# Reading a minibinder's interface with primosomal replication protein N

The starting design is a helical minibinder of 74 residues that lays its second and third helices against strands and loops of its target, bacterial primosomal replication protein N.

Target sequence: MTTNRLVLSGTVCKAPKRSVSPAGIPHCQFVLEHRSVQQEAGFQRQAWCRIVVVLSGQASQANTHRLVVGSNLMASGFITQHQTRNGLNQLVLHAEQIEFIDSGDKPHGTLFPSS

Starting binder: SRERAEVVAKYSDAFEVMVREIRKVRETDGNYLEMFDIIDEFEELAKKQGIDEEEFELLEDVLFEEMMEHARNQ

The two are predicted to dock like this:
């Protein structure tokens, strides 16, 4: 039994980039920035992270007009580790689904929708 | 467009290197994430050369068109 699932909400903080693999499959890559205050062992902890997100195939073409810097969304999918050309390791969220979050639909208790 | 050609000419050395590297990855059926790595490397280099955001967007459009054209010819 294996599970690989990440669900993360945040703001697109780097302009989406597009590519096409040799087989003609389109891909879209952006960076999702998450900021929140979480409870950990009785303390408030600021949680701030950025993760590379990719959308591939038909998913990369859905709602592309809304996929811009500043867009708020929740992404869900599986993660892999990619070693970049200069040797850095980055986690990549291969999104199976994204849901855009309008300002009126902000998640309860998060900091980024109110700022 | 004429504005695109002027921007490409202005940054031609770095841009031509990037296009060459993208073509190598595509010709070996490389991982598409490697193509994004190359684009990120180019972005950092171009910003060090003082490119503004509008100029960079034009170069990104040219790059994407190159990738699309190459895919159709395979």

On the binder's helix 2, Phe36 rests on the target's strands, Asp37 hydrogen-bonds to target His82, and other acidic side chains pair with target Lys14, Lys17 and Arg85. Helix 3 covers target Arg18, Ser19 and Val20.

All structures and binding effects here are computed, and only experiments could confirm them. Every mutation is in the binder, and each mutant is compared with its parent, the best design so far.

## 1. Ile38Leu

Ile38, on helix 2, packs against target Arg85. Is Ile38Leu a help, a hindrance, or neither?

A predicted help, and this mutant becomes the parent. Leu38 still touches target Arg85, whose salt bridge with binder Glu21 gives way to one with Glu34. In the binder's loop, Glu27 gains a hydrogen bond to the backbone of target Ala23, while Arg26 loses one to target Val20. Leucine's shape may let the binder settle differently.

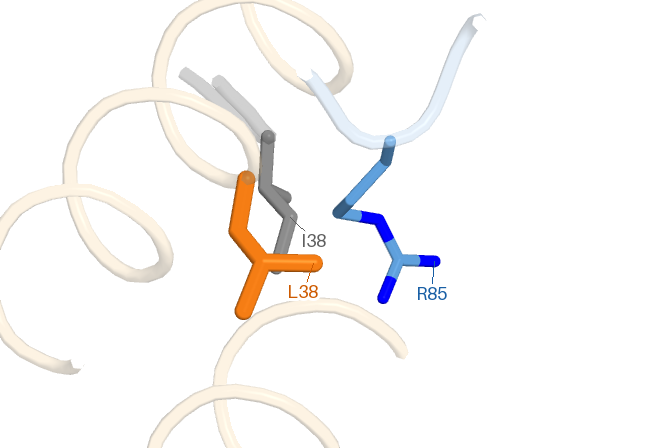
Ile38Leu beside target Arg85, with the old side chain gray, the new one orange and the target residue blue. Each close-up shows one of several predicted models, with close polar atoms joined by dashes; only those that persist from model to model count as bonds in the text.

## 2. Leu33Asn and Leu38Phe

On helix 2, Leu33 touches target His82 and Leu38 touches target Arg85. Could Leu33Asn with Leu38Phe weaken the interaction?

Yes, it is predicted to weaken greatly. The binder cannot be placed reliably, so its new contacts are unknown. Lost nonpolar packing at 33 or added bulk at 38 could be responsible.

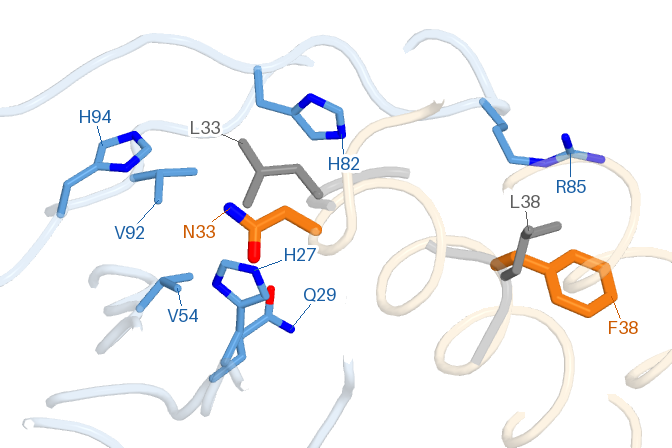
Leu33Asn and Leu38Phe, laid onto the parent's pose, with target His27, Gln29, Val54, His82, Arg85, Val92 and His94.

## 3. Tyr32Arg and Phe64Leu

Tyr32 on helix 2 lies against target His27 and Val54 and hydrogen-bonds to His94; Phe64 on helix 3 covers target Arg18, Ser19 and Val20. Does Tyr32Arg with Phe64Leu rate as helpful, harmful or neutral?

Neutral, by prediction, so the parent stays. Arg32 keeps tyrosine's contacts, and Leu64 gives up only target Val20. Arginine's long stem and polar tip plausibly stand in for the ring and hydroxyl.

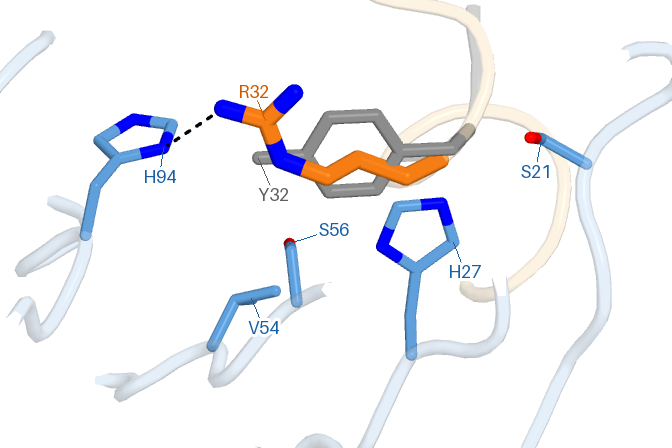
Tyr32Arg with target Ser21, His27, Val54, Ser56 and His94.

## 4. Leu38Pro and Glu41Trp

Leu38 and Glu41 both meet target Arg85 from helix 2, the glutamate forming a salt bridge. Is the binder improved by Leu38Pro with Glu41Trp?

It appears not; predicted binding is far worse, and no dependable pose emerges. Proline may disrupt the helix, and tryptophan cannot keep the salt bridge, but their effects cannot be separated.

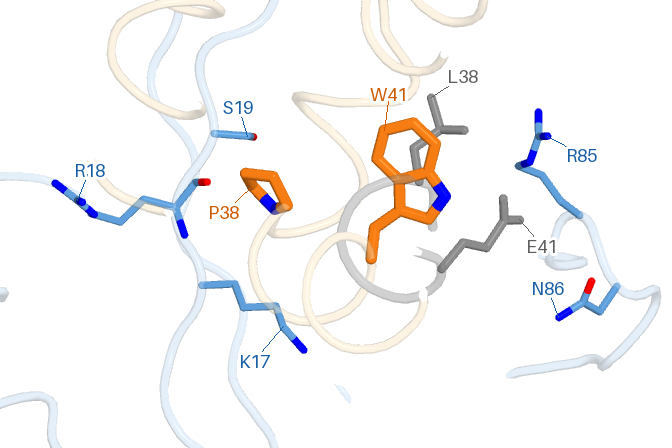
Leu38Pro and Glu41Trp, laid onto the parent's pose, with target Lys17, Arg18, Ser19, Arg85 and Asn86.

## 5. Phe64Ser

The ring of Phe64 spans target Arg18, Ser19 and Val20. What happens to binding in the Phe64Ser mutant?

It is expected to fall sharply, and the binder's placement becomes uncertain. This parent seems to depend on nonpolar packing here, which a small, polar serine cannot supply.

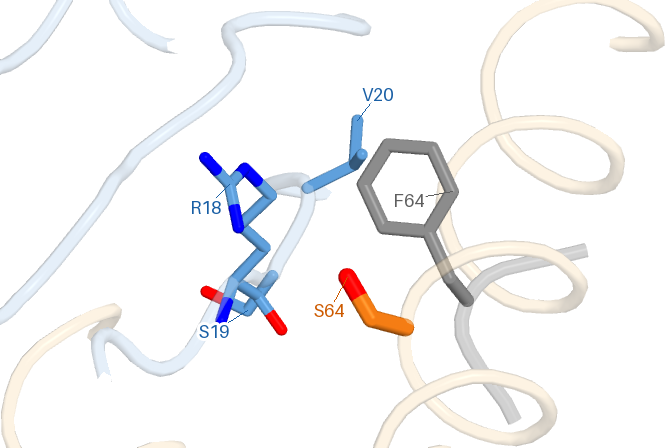
Phe64Ser with target Arg18, Ser19 and Val20.

## 6. Val25Ile and Glu60Ala

Val25, in the binder's loop, grazes target Pro22, while Glu60 on helix 3 just reaches target Lys17 and Arg18. What is the verdict on Val25Ile with Glu60Ala: help, hindrance or neither?

Neither, really, in the prediction, and the parent stays. Ile25 still grazes target Pro22, and Ala60 has no lasting contact. Both positions are probably too peripheral for these changes to matter.

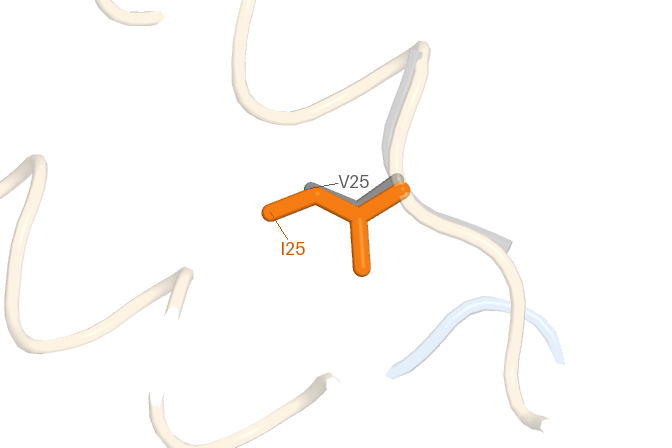
Val25Ile, with no target residue near enough to draw.

## 7. Leu38Arg and Gln74His

Leu38 rests on target Arg85, and Gln74, at the binder's tail, brushes target Pro22. Could Leu38Arg with Gln74His weaken the interaction?

Yes, modelled binding weakens. Arg38 puts its positive charge beside target Arg85, which loses its salt bridge with binder Glu34 and its backbone hydrogen bond with binder Asp37. His74 makes no consistent contact. Repulsion is a likely cause, though the tail mutation may contribute.

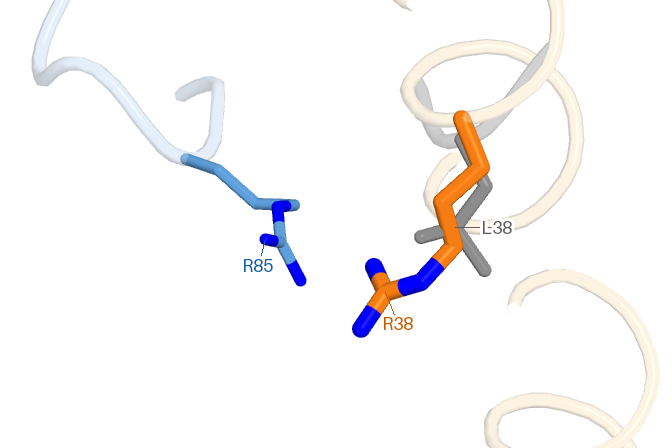
Leu38Arg beside target Arg85.

## 8. Leu33Lys

Leu33 sits against His82 on a target strand. Does Lys at this position, Leu33Lys, help, hurt or make no difference?

It hurts badly in the prediction, leaving no trustworthy pose. Both mutants with a polar residue here, asparagine or lysine, fare poorly, suggesting that this spot prefers a nonpolar side chain.

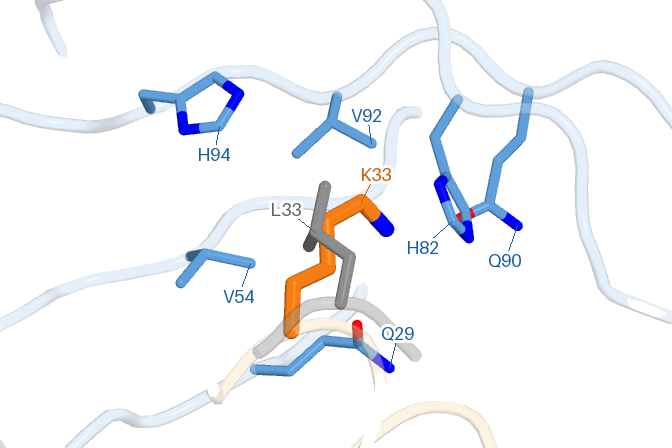
Leu33Lys, laid onto the parent's pose, with target Gln29, Val54, His82, Gln90, Val92 and His94.

## 9. Phe64Trp and Ala71Ile

Along helix 3, Phe64 covers target Arg18 through Val20, and Ala71 touches target Pro22. Is the binder improved by Phe64Trp with Ala71Ile?

It appears not; computed binding worsens greatly, and the bound arrangement is unclear. Tryptophan may be too bulky against the strand, but both side chains grow, so neither can be blamed alone.

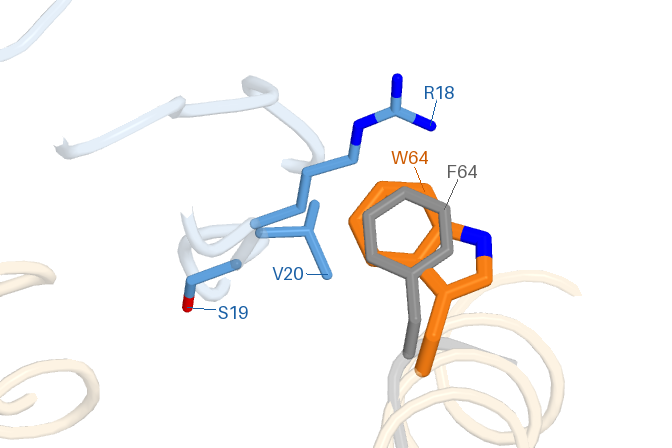
Phe64Trp with target Arg18, Ser19 and Val20.

## 10. Glu27Phe and Glu34Lys

Glu27, in the binder's loop, touches target Pro22 and Ala23 and hydrogen-bonds to target Ser21 and the Ala23 backbone. Glu34 on helix 2 forms a salt bridge with target Arg85. What happens to binding with Glu27Phe and Glu34Lys?

It is predicted to rise, and both mutations are carried forward. Phe27 only skims target Pro22, and Lys34 holds no steady contact. Elsewhere, binder Glu21 regains its salt bridge with target Arg85, binder Asp29 hydrogen-bonds to target Ser21, and binder Asp37 loses its hold on target Arg85. The gain may come from this rearrangement, since the new side chains' own contacts do not explain it.

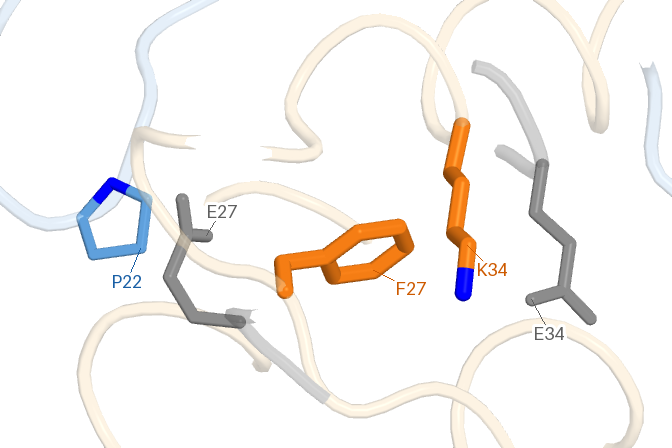
Glu27Phe and Glu34Lys, with the old binder laid onto the new pose and target Pro22 drawn.

## 11. Phe36Tyr and Leu38Ala

Phe36 nestles among target Lys17, Arg18, Ser19, His27 and Gln29, while Leu38 meets target Arg85. Is Phe36Tyr with Leu38Ala a help, a hindrance, or neither?

A large predicted hindrance. Tyr36 hydrogen-bonds to target Ser19 and the Lys17 backbone but packs only against Lys17 and Gln29. Ala38 loses contact with the target. The new hydrogen bonds apparently fail to repay the packing lost at the two positions.

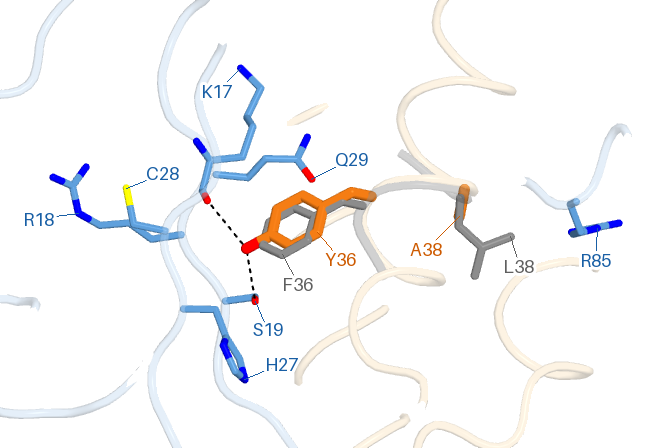
Phe36Tyr and Leu38Ala with target Lys17, Arg18, Ser19, His27, Cys28, Gln29 and Arg85.

## 12. Phe27Leu

Phe27 makes only glancing contact with target Pro22. Could Phe27Leu weaken the interaction?

Yes, and the predicted loss is large. Leu27 touches the proline just as lightly. Target Lys17 gains salt bridges with binder Asp40 and Glu43 but loses packing with binder Glu60 and Phe64. These contacts do not account for so large a drop.

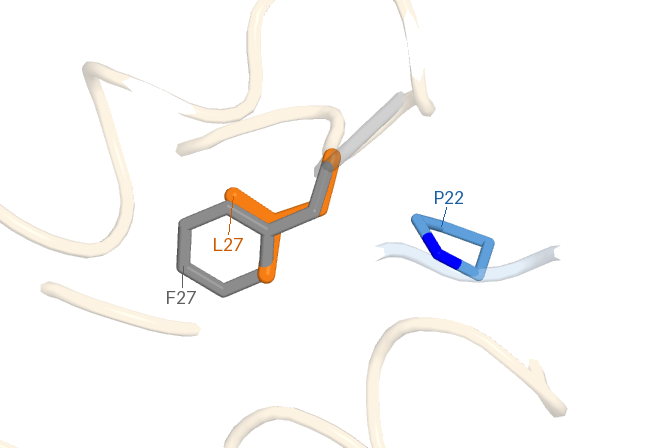
Phe27Leu near target Pro22.

## 13. Phe36Val

Phe36 bridges the target strands that carry Lys17 and His27. How does Phe36Val rate: helpful, harmful or neutral?

Very harmful, by prediction, with no convincing pose. Short, branched valine probably cannot cover the surface that the ring does, and it is also less at home in a helix.

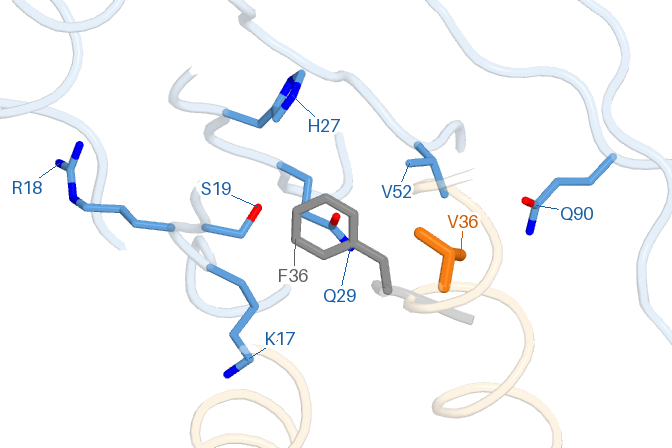
Phe36Val with target Lys17, Arg18, Ser19, His27, Gln29, Val52 and Gln90.

## 14. Gln74Met

The terminal Gln74 lightly touches target Pro22. Is the binder improved by Gln74Met?

It appears not; predicted binding worsens. Met74 finds no stable partner, while binder Asp29 picks up contact with target Ile25. The contacts offer no clear reason, but the result cautions against blaming Leu38Arg alone in mutant 7.

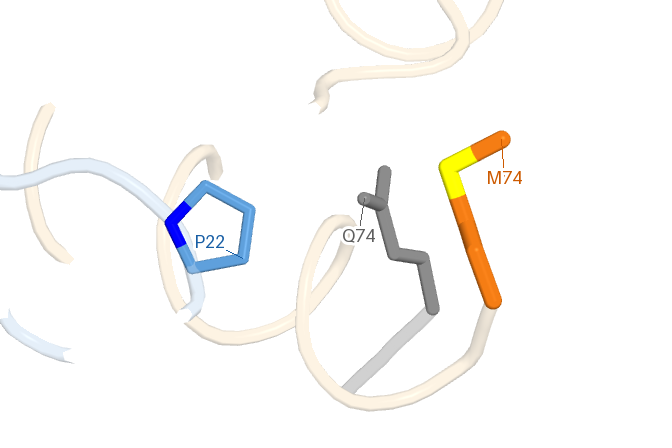
Gln74Met near target Pro22.

## 15. Phe27Tyr

Phe27 lies at the edge of the interface, skimming target Pro22. What happens to binding when Phe27Tyr adds a hydroxyl?

It is expected to drop steeply. Tyr27 keeps the faint contact, target Lys17 changes partners as it does with Phe27Leu, and binder Met35 loses target Val20. Position 27 may influence how the loop and helices sit, though its direct contacts leave the result unexplained.

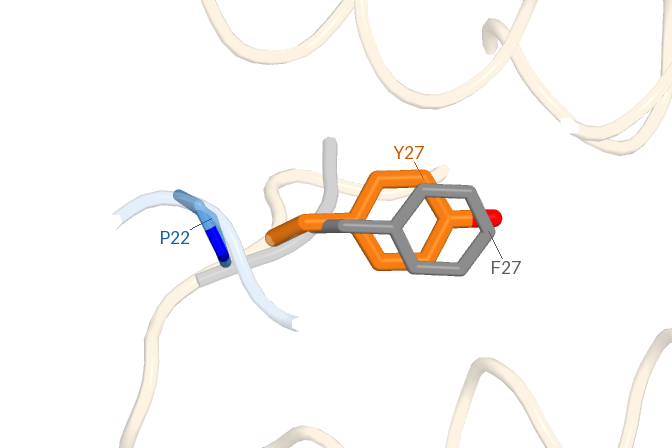
Phe27Tyr near target Pro22.

## 16. Phe36Leu

Phe36 presses against target Lys17, Arg18, Ser19, His27 and Gln29. What is the verdict on Phe36Leu: help, hindrance or neither?

A severe hindrance in the prediction, and the binder has no well-defined placement. Leucine is nonpolar and suits helices, so the missing ingredient is probably the broad, flat ring.

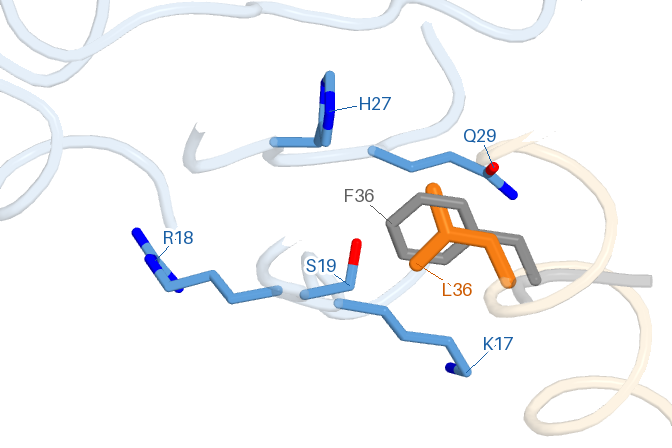
Phe36Leu with target Lys17, Arg18, Ser19, His27 and Gln29.

## 17. Met35Gln and Ala71Ile

Met35 on helix 2 leans on target Val20, and Ala71 on helix 3 meets target Pro22. Could Met35Gln with Ala71Ile weaken the interaction?

Unlikely; the pair is predicted to strengthen it, and this mutant becomes the parent. Gln35 packs against target Ser19 and hydrogen-bonds to it and to the Val20 backbone. Ile71 stays on target Pro22, and binder Glu43 gains a salt bridge with target Lys17.

Glutamine's amide plausibly satisfies polar groups along the strand, although neither mutation is tested alone. The presence of Ala71Ile here also makes Phe64Trp the likelier problem in mutant 9.

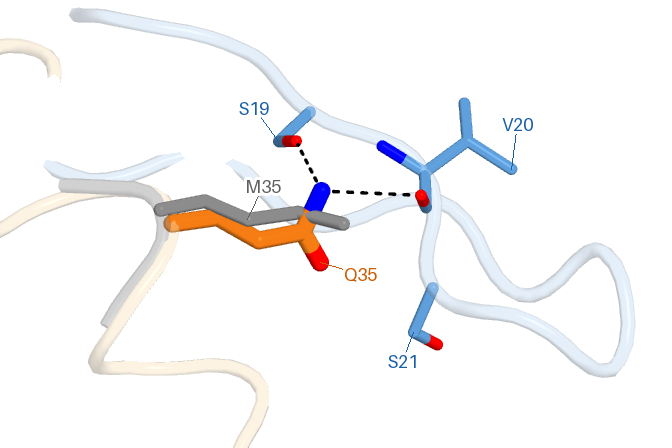
Met35Gln with target Ser19, Val20 and Ser21.

## 18. Ile39Leu and Phe64Pro

Ile39 on helix 2 touches target Lys17, and Phe64 now packs only against target Ser19. Does Ile39Leu with Phe64Pro help, hurt or come out neutral?

It is predicted to be neutral, so the parent stays. Leu39 keeps target Lys17, Pro64 just reaches target Arg18, and binder Gln35 loses its hydrogen bond to target Ser19. Tolerance of proline in a helix is surprising; perhaps this parent relies less on position 64 than the earlier one does.

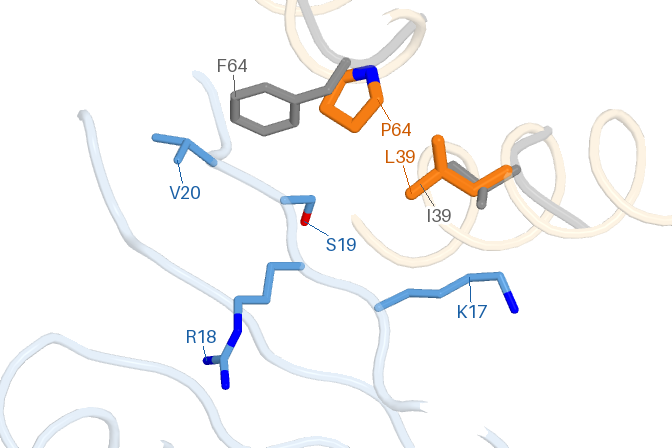
Ile39Leu and Phe64Pro with target Lys17, Arg18, Ser19 and Val20.

## What this target wants from a binder

The best design is mutant 17, which carries Glu27Phe, Glu34Lys, Met35Gln, Ile38Leu and Ala71Ile. Its predicted binding is far better than that of the starting design, and its interface is modelled with confidence.

Final binder: SRERAEVVAKYSDAFEVMVREIRKVRFTDGNYLKQFDLIDEFEELAKKQGIDEEEFELLEDVLFEEMMEHIRNQ

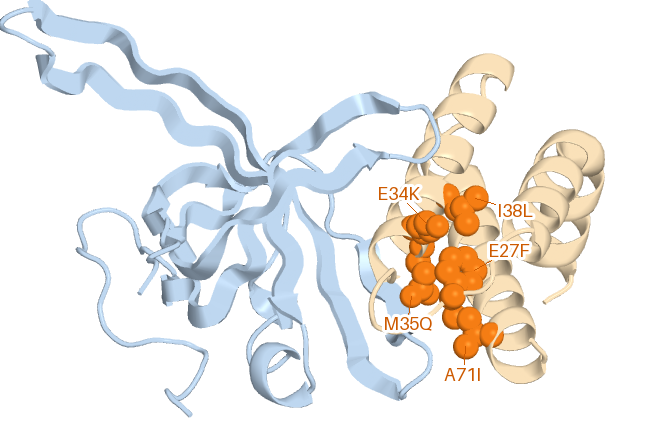
The final complex, with the target pale blue, the binder pale orange and side chains that differ from the start as orange spheres.

The predictions favor an interface built on helix 2, with phenylalanine at 36 across the target's strands, nonpolar leucine at 33 against target His82, and leucine at 38 beside target Arg85. Position 32 appears to accept either tyrosine or arginine, each able to pack and hydrogen-bond. Around this core, binder Glu21 and Glu41 pair with target Arg85, binder Glu43 pairs with target Lys14 and Lys17, and binder Asp37 hydrogen-bonds to target His82.

Along target Ser19 to Pro22, the predictions favor hydrogen-bonding glutamine at 35 together with nonpolar isoleucine at 71. They also favor phenylalanine at 27, introduced alongside lysine at 34, and glutamine at 74, for reasons the contacts leave open. Phenylalanine is a sound choice at 64, though its importance seems to vary with the parent.

The clearest predicted penalties come from valine or leucine at 36, lysine at 33, leucine or tyrosine at 27, and serine at 64. Tyrosine at 36, tryptophan at 41 or 64, and arginine, proline, alanine or phenylalanine at 38 also look best avoided, though that evidence comes only from paired mutations.